Student: The target is the DUF192 domain-containing protein from Castellaniella sp.

Target sequence: MTTSYLPRLTRAMTLAAIAAAAPAVAQNPLPEQALRVGPHTIRVERADTPYTQSQGLMYRHDLDEDAGMLFEFDATDTLCFWMKNTLIPLSIAFIHEQRIVDIQDMQPLTTESHCSAYPANQALEMNQGWFARHGIRVGDPIGKIPSVPPTPSGPGALNRDFAPQSPN

Starting minibinder: MTLKEFVKKPADDLKEMVELYKSGKMGSEDDRKMIRSNIIILIKVVENALAESDEDREFHLEALAFLKSLLEQVS

Computed backbone of the complex, before any changes:
Amino acid sequence: MTTSYLPRLTRAMTLAAIAAAAPAVAQNPLPEQALRVGPHTIRVERADTPYTQSQGLMYRHDLDEDAGMLFEFDATDTLCFWMKNTLIPLSIAFIHEQRIVDIQDMQPLTTESHCSAYPANQALEMNQGWFARHGIRVGDPIGKIPSVPPTPSGPGALNRDFAPQSPN
Amino acid sequence: MTLKEFVKKPADDLKEMVELYKSGKMGSEDDRKMIRSNIIILIKVVENALAESDEDREFHLEALAFLKSLLEQVS
Repeated sequence: MTTSYLPRLTRAMTLAAIAAAAPAVAQNPLPEQALRVGPHTIRVERADTPYTQSQGLMYRHDLDEDAGMLFEFDATDTLCFWMKNTLIPLSIAFIHEQRIVDIQDMQPLTTESHCSAYPANQALEMNQGWFARHGIRVGDPIGKIPSVPPTPSGPGALNRDFAPQSPN
Repeated sequence: MTLKEFVKKPADDLKEMVELYKSGKMGSEDDRKMIRSNIIILIKVVENALAESDEDREFHLEALAFLKSLLEQVS
């Protein structure tokens, strides 16, 4: 008797009915927020949870010219990225204390290590070449993303990760 | 993509990368840091899943133990 597929199929059918409430949310674009990069304003999705940081821009087929993803980590350290499962060419800017400390180009579908040359706690991914095209260099400032005040009551108070910050 | 499916693929990729690191085919300090960083982030994804729901709990417990073992291999 092949127990690996019969009991799991039965249990999976029960769990699938429960799991139907858990769609693949990370494949949908996150809400965008405005971010200053030097004199320019871009739109970013925020990767500020382990799930969004792990997903990144994987499987995206395109990214608007002035759209990006801002990765935000709890600690300042050497940050290391790869492009395994990322389909579009990207540039990454590593950020510490609202300043760009390193910029690297990254090729799609590669496992080459891209580690920050200096400790950083944020990273900004854009379409490859965006920084060069807009005259953005190491040392240039990055704006702050405004926090949304917590809702005093109601369901939103428990959903800080569910209702990410958006530019207004 | 379900969370279980989301965890499975990166976990398998990280196993492959750890084997390449151990064999010396990816032996740089930057390679070590990159592999460790990705394992640590995925551990946090699995830990959050365990904290938020009993959905696929056995899978997530097994994935967590597996990822922690990988992390030790690149310490």

Tutor: Every structure and effect on binding described here is computed rather than measured.

Student: How does the first trial, F6V/D30V/S37R/E55Y, fare?

Tutor: It ranks worse, so the starting design remains the parent sequence. Binder F6, in helix 1, originally rests against target Y51, S54 and Q55. Binder D30 meets target C115, S37 grazes target C80, and E55 has no steady partner. Valine may be too small to replace the ring, but the variant cannot be placed reliably, and no single swap can be blamed.

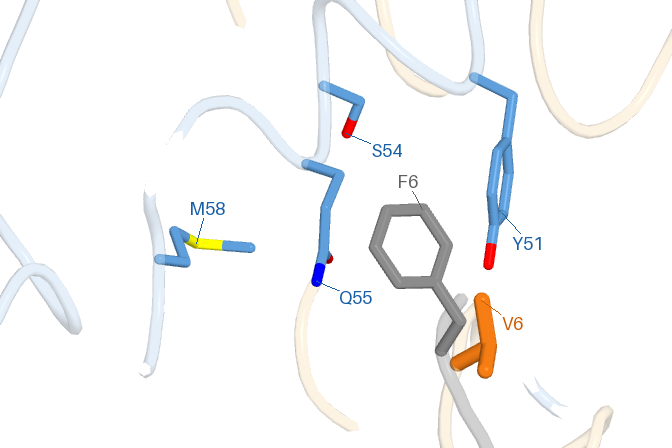
F6V overlaid on the earlier pose near target Y51, S54 and Q55, with the old side chain gray, the new one orange and target residues blue. Only one of the repeated predictions is pictured each time, with dashes for its possible hydrogen bonds; the text counts only contacts that most of the models share.

Student: What about M26K?

Tutor: Predicted affinity is much higher, and this becomes the parent sequence. The binder's loop methionine only brushes target T111, whereas lysine lies against it and hydrogen-bonds to its backbone. Lysine probably suits this spot because it keeps a long, flexible chain while adding a donor at the tip.

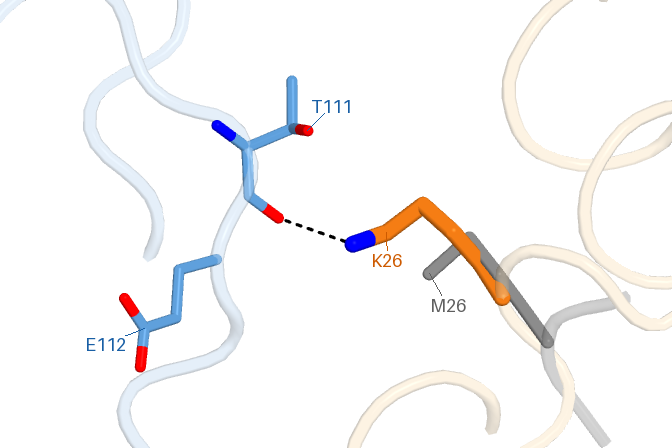
M26K beside target T111 and E112.

Student: And K33Y/V45T?

Tutor: That pair ranks far worse and is dropped. In the parent's helix 2, K33 lies against target T78 and C80, and V45 against target P50 and Y51. Threonine's hydroxyl may suit those rings poorly, but the variant's placement is too uncertain to reveal new contacts.

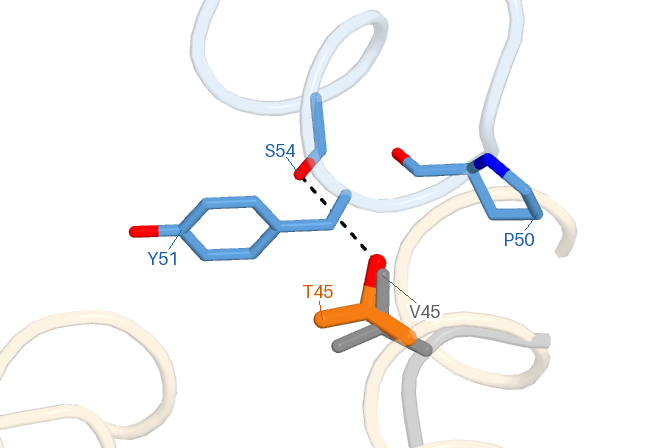
V45T near target P50, Y51 and S54.

Student: What does K33Y do alone?

Tutor: It is predicted to be very damaging even without V45T. Tyrosine keeps the contact with target C80 but loses T78, and the binder shifts. A bulky, rigid ring may fit here less easily than flexible lysine.

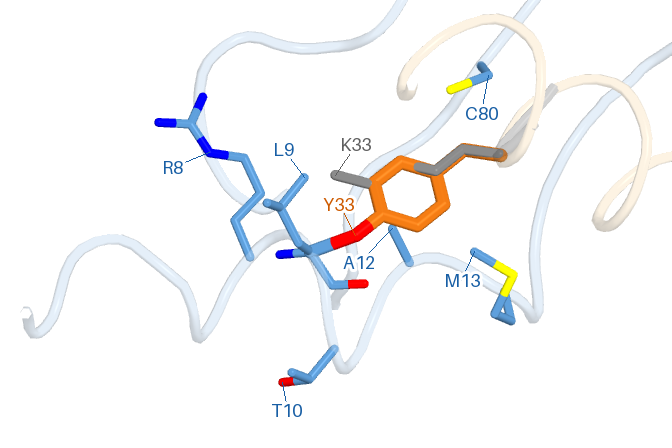
K33Y near target C80, R8 and M13, with the old binder overlaid on the new pose.

Student: How does P10M/D30N compare?

Tutor: It ranks far better, and both swaps are kept. Binder P10 has no steady partner, while methionine reaches target M58; position 30 touches target C115 either way. As the binder moves, its N38 gains target W82 and its K33 loses target T78. Removing proline may steady helix 1 by restoring a backbone hydrogen bond, though neither swap is isolated.

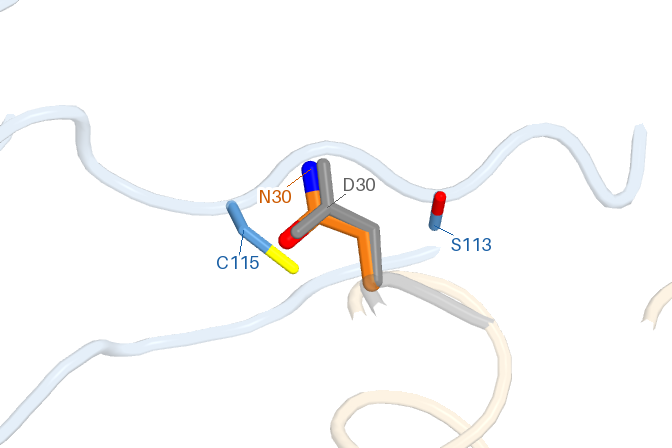
D30N beside target S113 and C115, with the old binder overlaid on the new pose.

Student: What happens with F66L?

Tutor: It is predicted to be tolerated, with no clear gain, so the parent sequence stays. Neither side chain at this helix 3 position steadily touches the target, which probably explains the indifference.

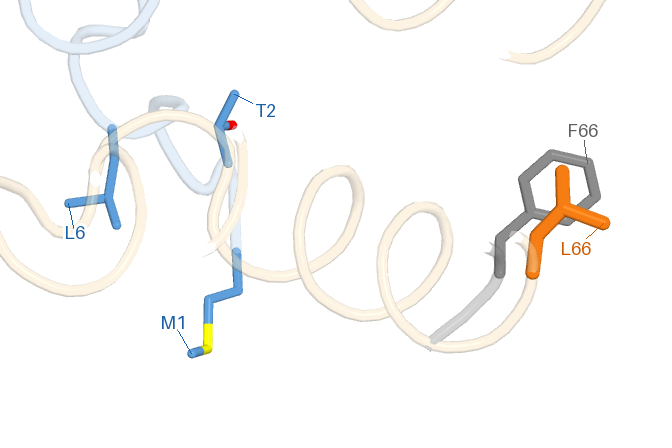
F66L shown with target M1, T2 and L6.

Student: And M17L/N38R?

Tutor: The ranking hardly changes, and neither swap is kept. Leucine preserves binder M17's contacts with target W82 and T111, as a similar hydrophobic residue might. Arginine stays against target W82 and adds a hydrogen bond to the target's S54 backbone, while the shifted binder's K33 loses target C80. An extra bond need not bring a net gain.

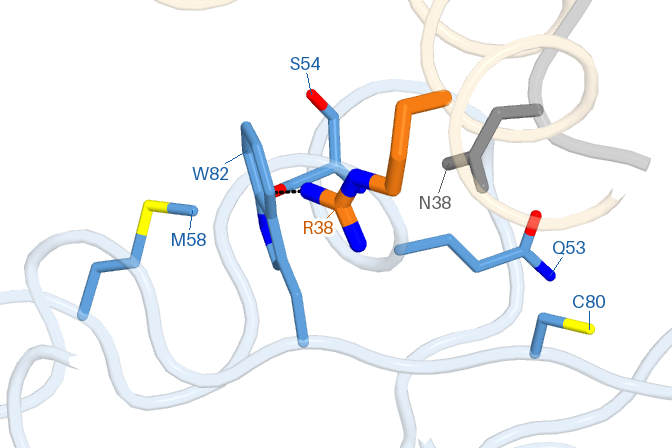
N38R among target S54, M58 and W82.

Student: What does N48D do?

Tutor: Predicted affinity is about the same, leaving the parent sequence in place. The pose moves, but amide and acid alike only skim target P50, so the added charge seems to matter little.

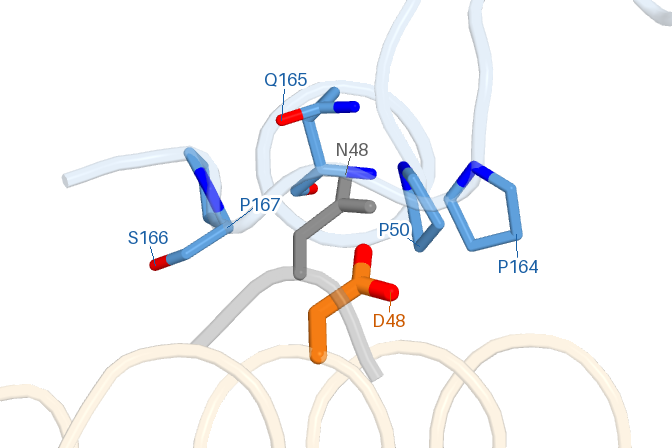
N48D near target P50 and P164 to P167.

Student: How about M1I/N30H/N38D/A65I?

Tutor: This trial ranks far worse. Binder position 1 loses target Y59, histidine retains target C115, and position 65 still has no steady partner. Binder D38 hydrogen-bonds to target W82 instead of resting against it, and binder K33 loses target C80 as the pose changes. Lost nonpolar contact or an acid beside tryptophan could be costly, but the causes cannot be separated.

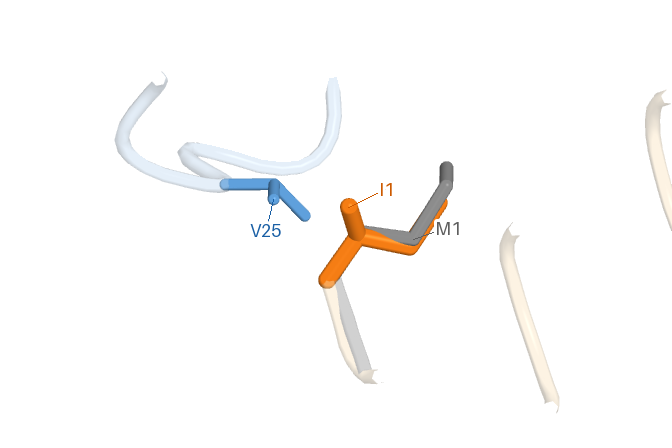
M1I near target V25, with the old binder overlaid on the new pose.

Student: What comes of M10F/K33Q/I41W/L42F?

Tutor: Predicted affinity is much lower. Binder F10 adds target W82 to M58. Binder W41 keeps target P50, trades S54 for Q53, P164 and P167, and hydrogen-bonds to Q53. Binder Q33 leaves target C80 and grazes Q165, while position 42 still only brushes target S54. Binder E16 also gains a salt bridge to target K84. These gains do not explain the drop; perhaps three added aromatic side chains force a poorer pose.

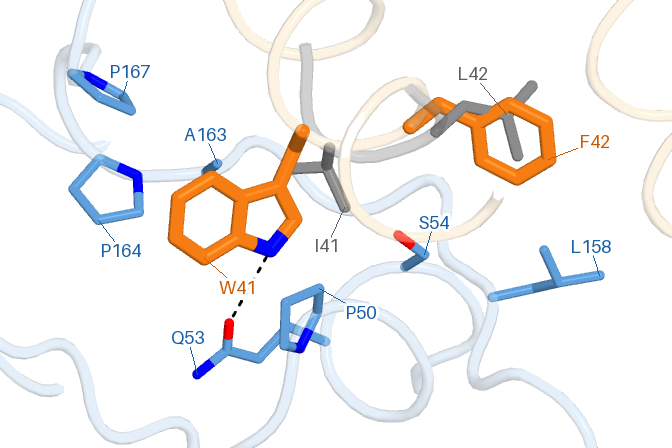
I41W/L42F near target P50, Q53, S54 and P164, with the old binder overlaid on the new pose.

Student: And M10T/N30D/N48A/H60Y?

Tutor: The set ranks about level and is not adopted. Binder T10 gives up target M58 and merely skims S54, D30 keeps target C115, and neither A48 nor Y60 has a steady partner. Since binder M10 and N30 can both go, their earlier benefit may have come largely from removing proline.

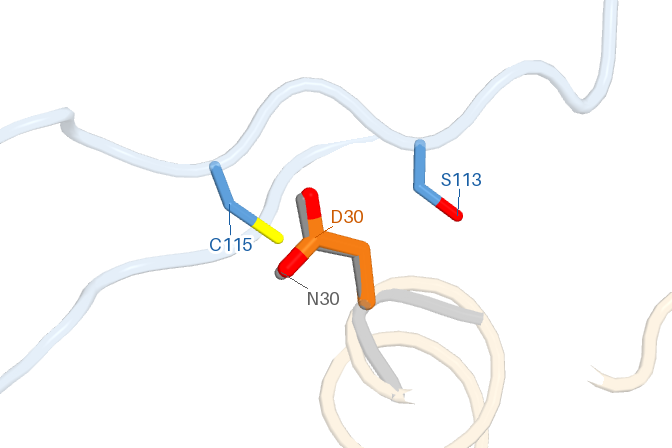
N30D beside target S113 and C115, with the old binder overlaid on the new pose.

Student: What about T2M/D12W?

Tutor: The pair is predicted to be tolerated, and the parent sequence stands. The pose shifts, but neither position holds a target contact before or after, so the larger hydrophobic groups apparently find nothing to cover.

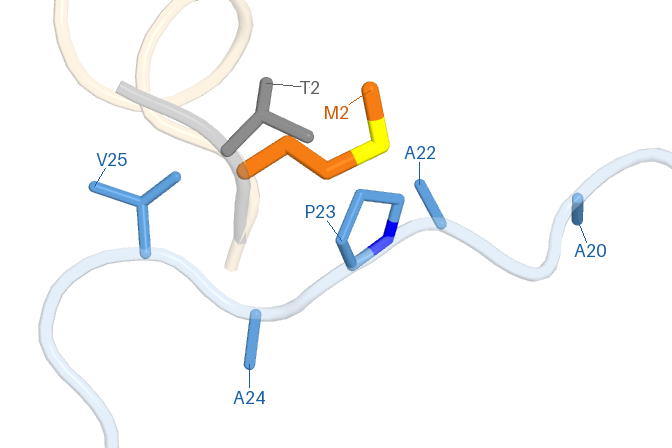
T2M shown with target A20 and A22 to V25.

Student: How does N38K/L42Q/N48D/H60Y fare?

Tutor: It ranks better and becomes the parent sequence. Binder Q42 hydrogen-bonds to target S54, which leucine only grazes, and K38 stays against target W82. In the shifted pose, binder M10 gains target W82, E16 forms a salt bridge with target K84, and K33 loses target C80. Binder D48 and Y60 make little or no contact and appear in earlier neutral trials, so N38K and L42Q are the likelier contributors.

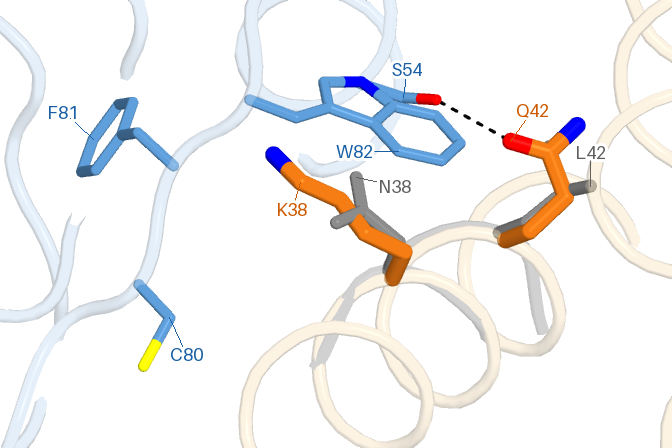
N38K/L42Q beside target S54, C80 and W82.

Student: And M1Y/F6L/K26F/K44I?

Tutor: Together they are predicted to be strongly damaging. Binder Y1 adds target V25 and a hydrogen bond to Y59, and I44 keeps target P50. However, binder L6 loses target S54, and F26 has no side-chain donor for target T111's backbone. The binder also moves, breaking its K9 bond to target N85 and its M10 contact with target W82. Given the M26K result, losing that lysine plausibly contributes.

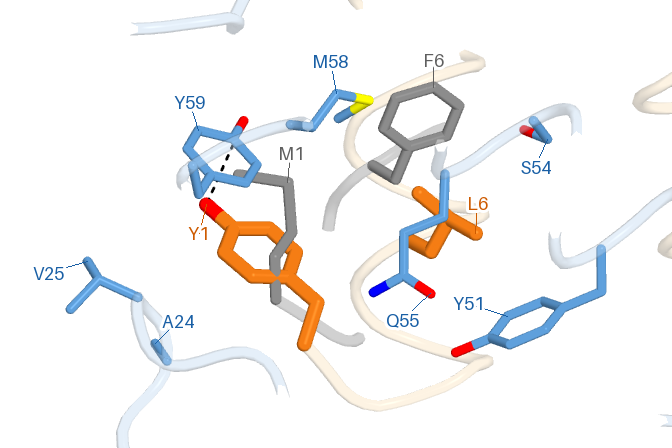
F6L/M1Y near target V25, Y51, Q55 and Y59.

Student: What does F6L/Q42Y give?

Tutor: Lower predicted affinity, so it is dropped. Leucine again misses target S54, and tyrosine leans on that serine without glutamine's hydrogen bond. Binder M10 loses target W82, while K33 regains target T78. A poorer fit around target S54 is plausible, through either swap.

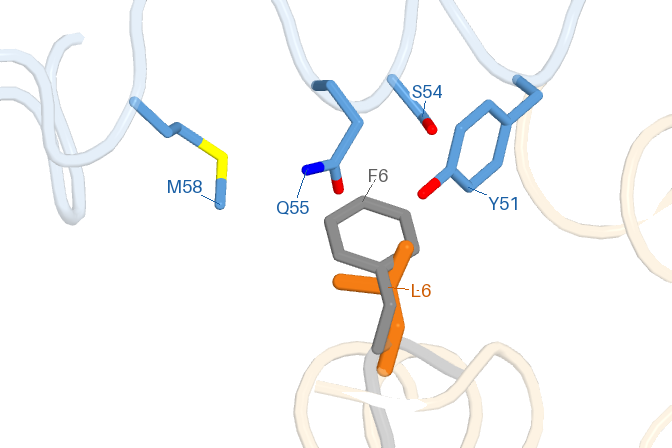
F6L beside target Y51, S54 and Q55.

Student: How about F6L/D31E/M34E/Q42N?

Tutor: It ranks far worse. Here binder L6 and N42 preserve the old contacts, but E31 loses the hydrogen bond to target S113. Binder E34 loses target F81 while bonding to S113 and W82's backbone. Binder K26 exchanges its packing and backbone bond at target T111 for another bond to that residue, and M10 loses target W82. Burying a charge in methionine's place may cost more than the new bonds repay.

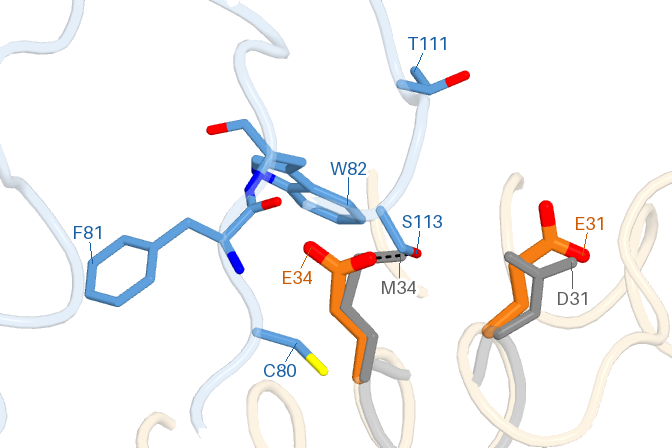
M34E/D31E near target C80, F81, W82 and S113, with the old binder overlaid on the new pose.

Student: Which design is best overall?

Tutor: The one carrying P10M/M26K/D30N/N38K/L42Q/N48D/H60Y. It ranks far better than the start, and its interface is confidently predicted.

Its sequence: MTLKEFVKKMADDLKEMVELYKSGKKGSENDRKMIRSKIIIQIKVVEDALAESDEDREFYLEALAFLKSLLEQVS

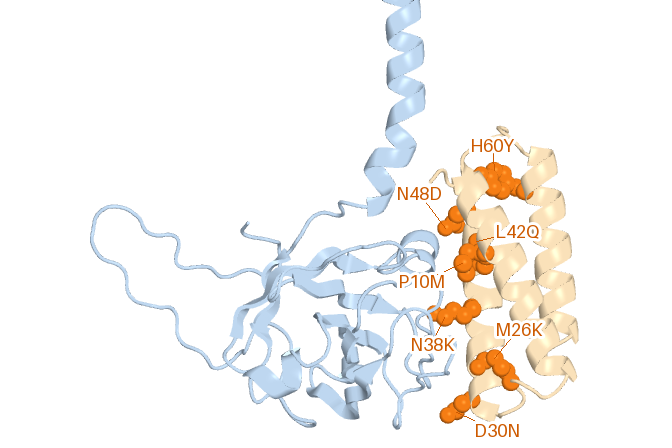
The final complex, with the target pale blue, the binder pale orange and side chains changed from the start as orange spheres.

Student: What does this target want from a binder?

Tutor: The predictions favor hydrophobic side chains on two patches: binder L3, F6, I41 and V45 around target P50, Y51 and S54, and binder M10, M17 and M34 around target W82, with K38 alongside. Polar partners complete the interface: binder K9, D13 and E16 at target K84 and N85, D31 at target S113, and Q42 at target S54. The clearest single gain is binder K26 reaching target T111's backbone.

They disfavor tyrosine at binder position 33. Less certainly, because those swaps come in groups, they argue against proline at 10, shrinking F6, acids at 34 or 38, and bulky rings at 41 and 42.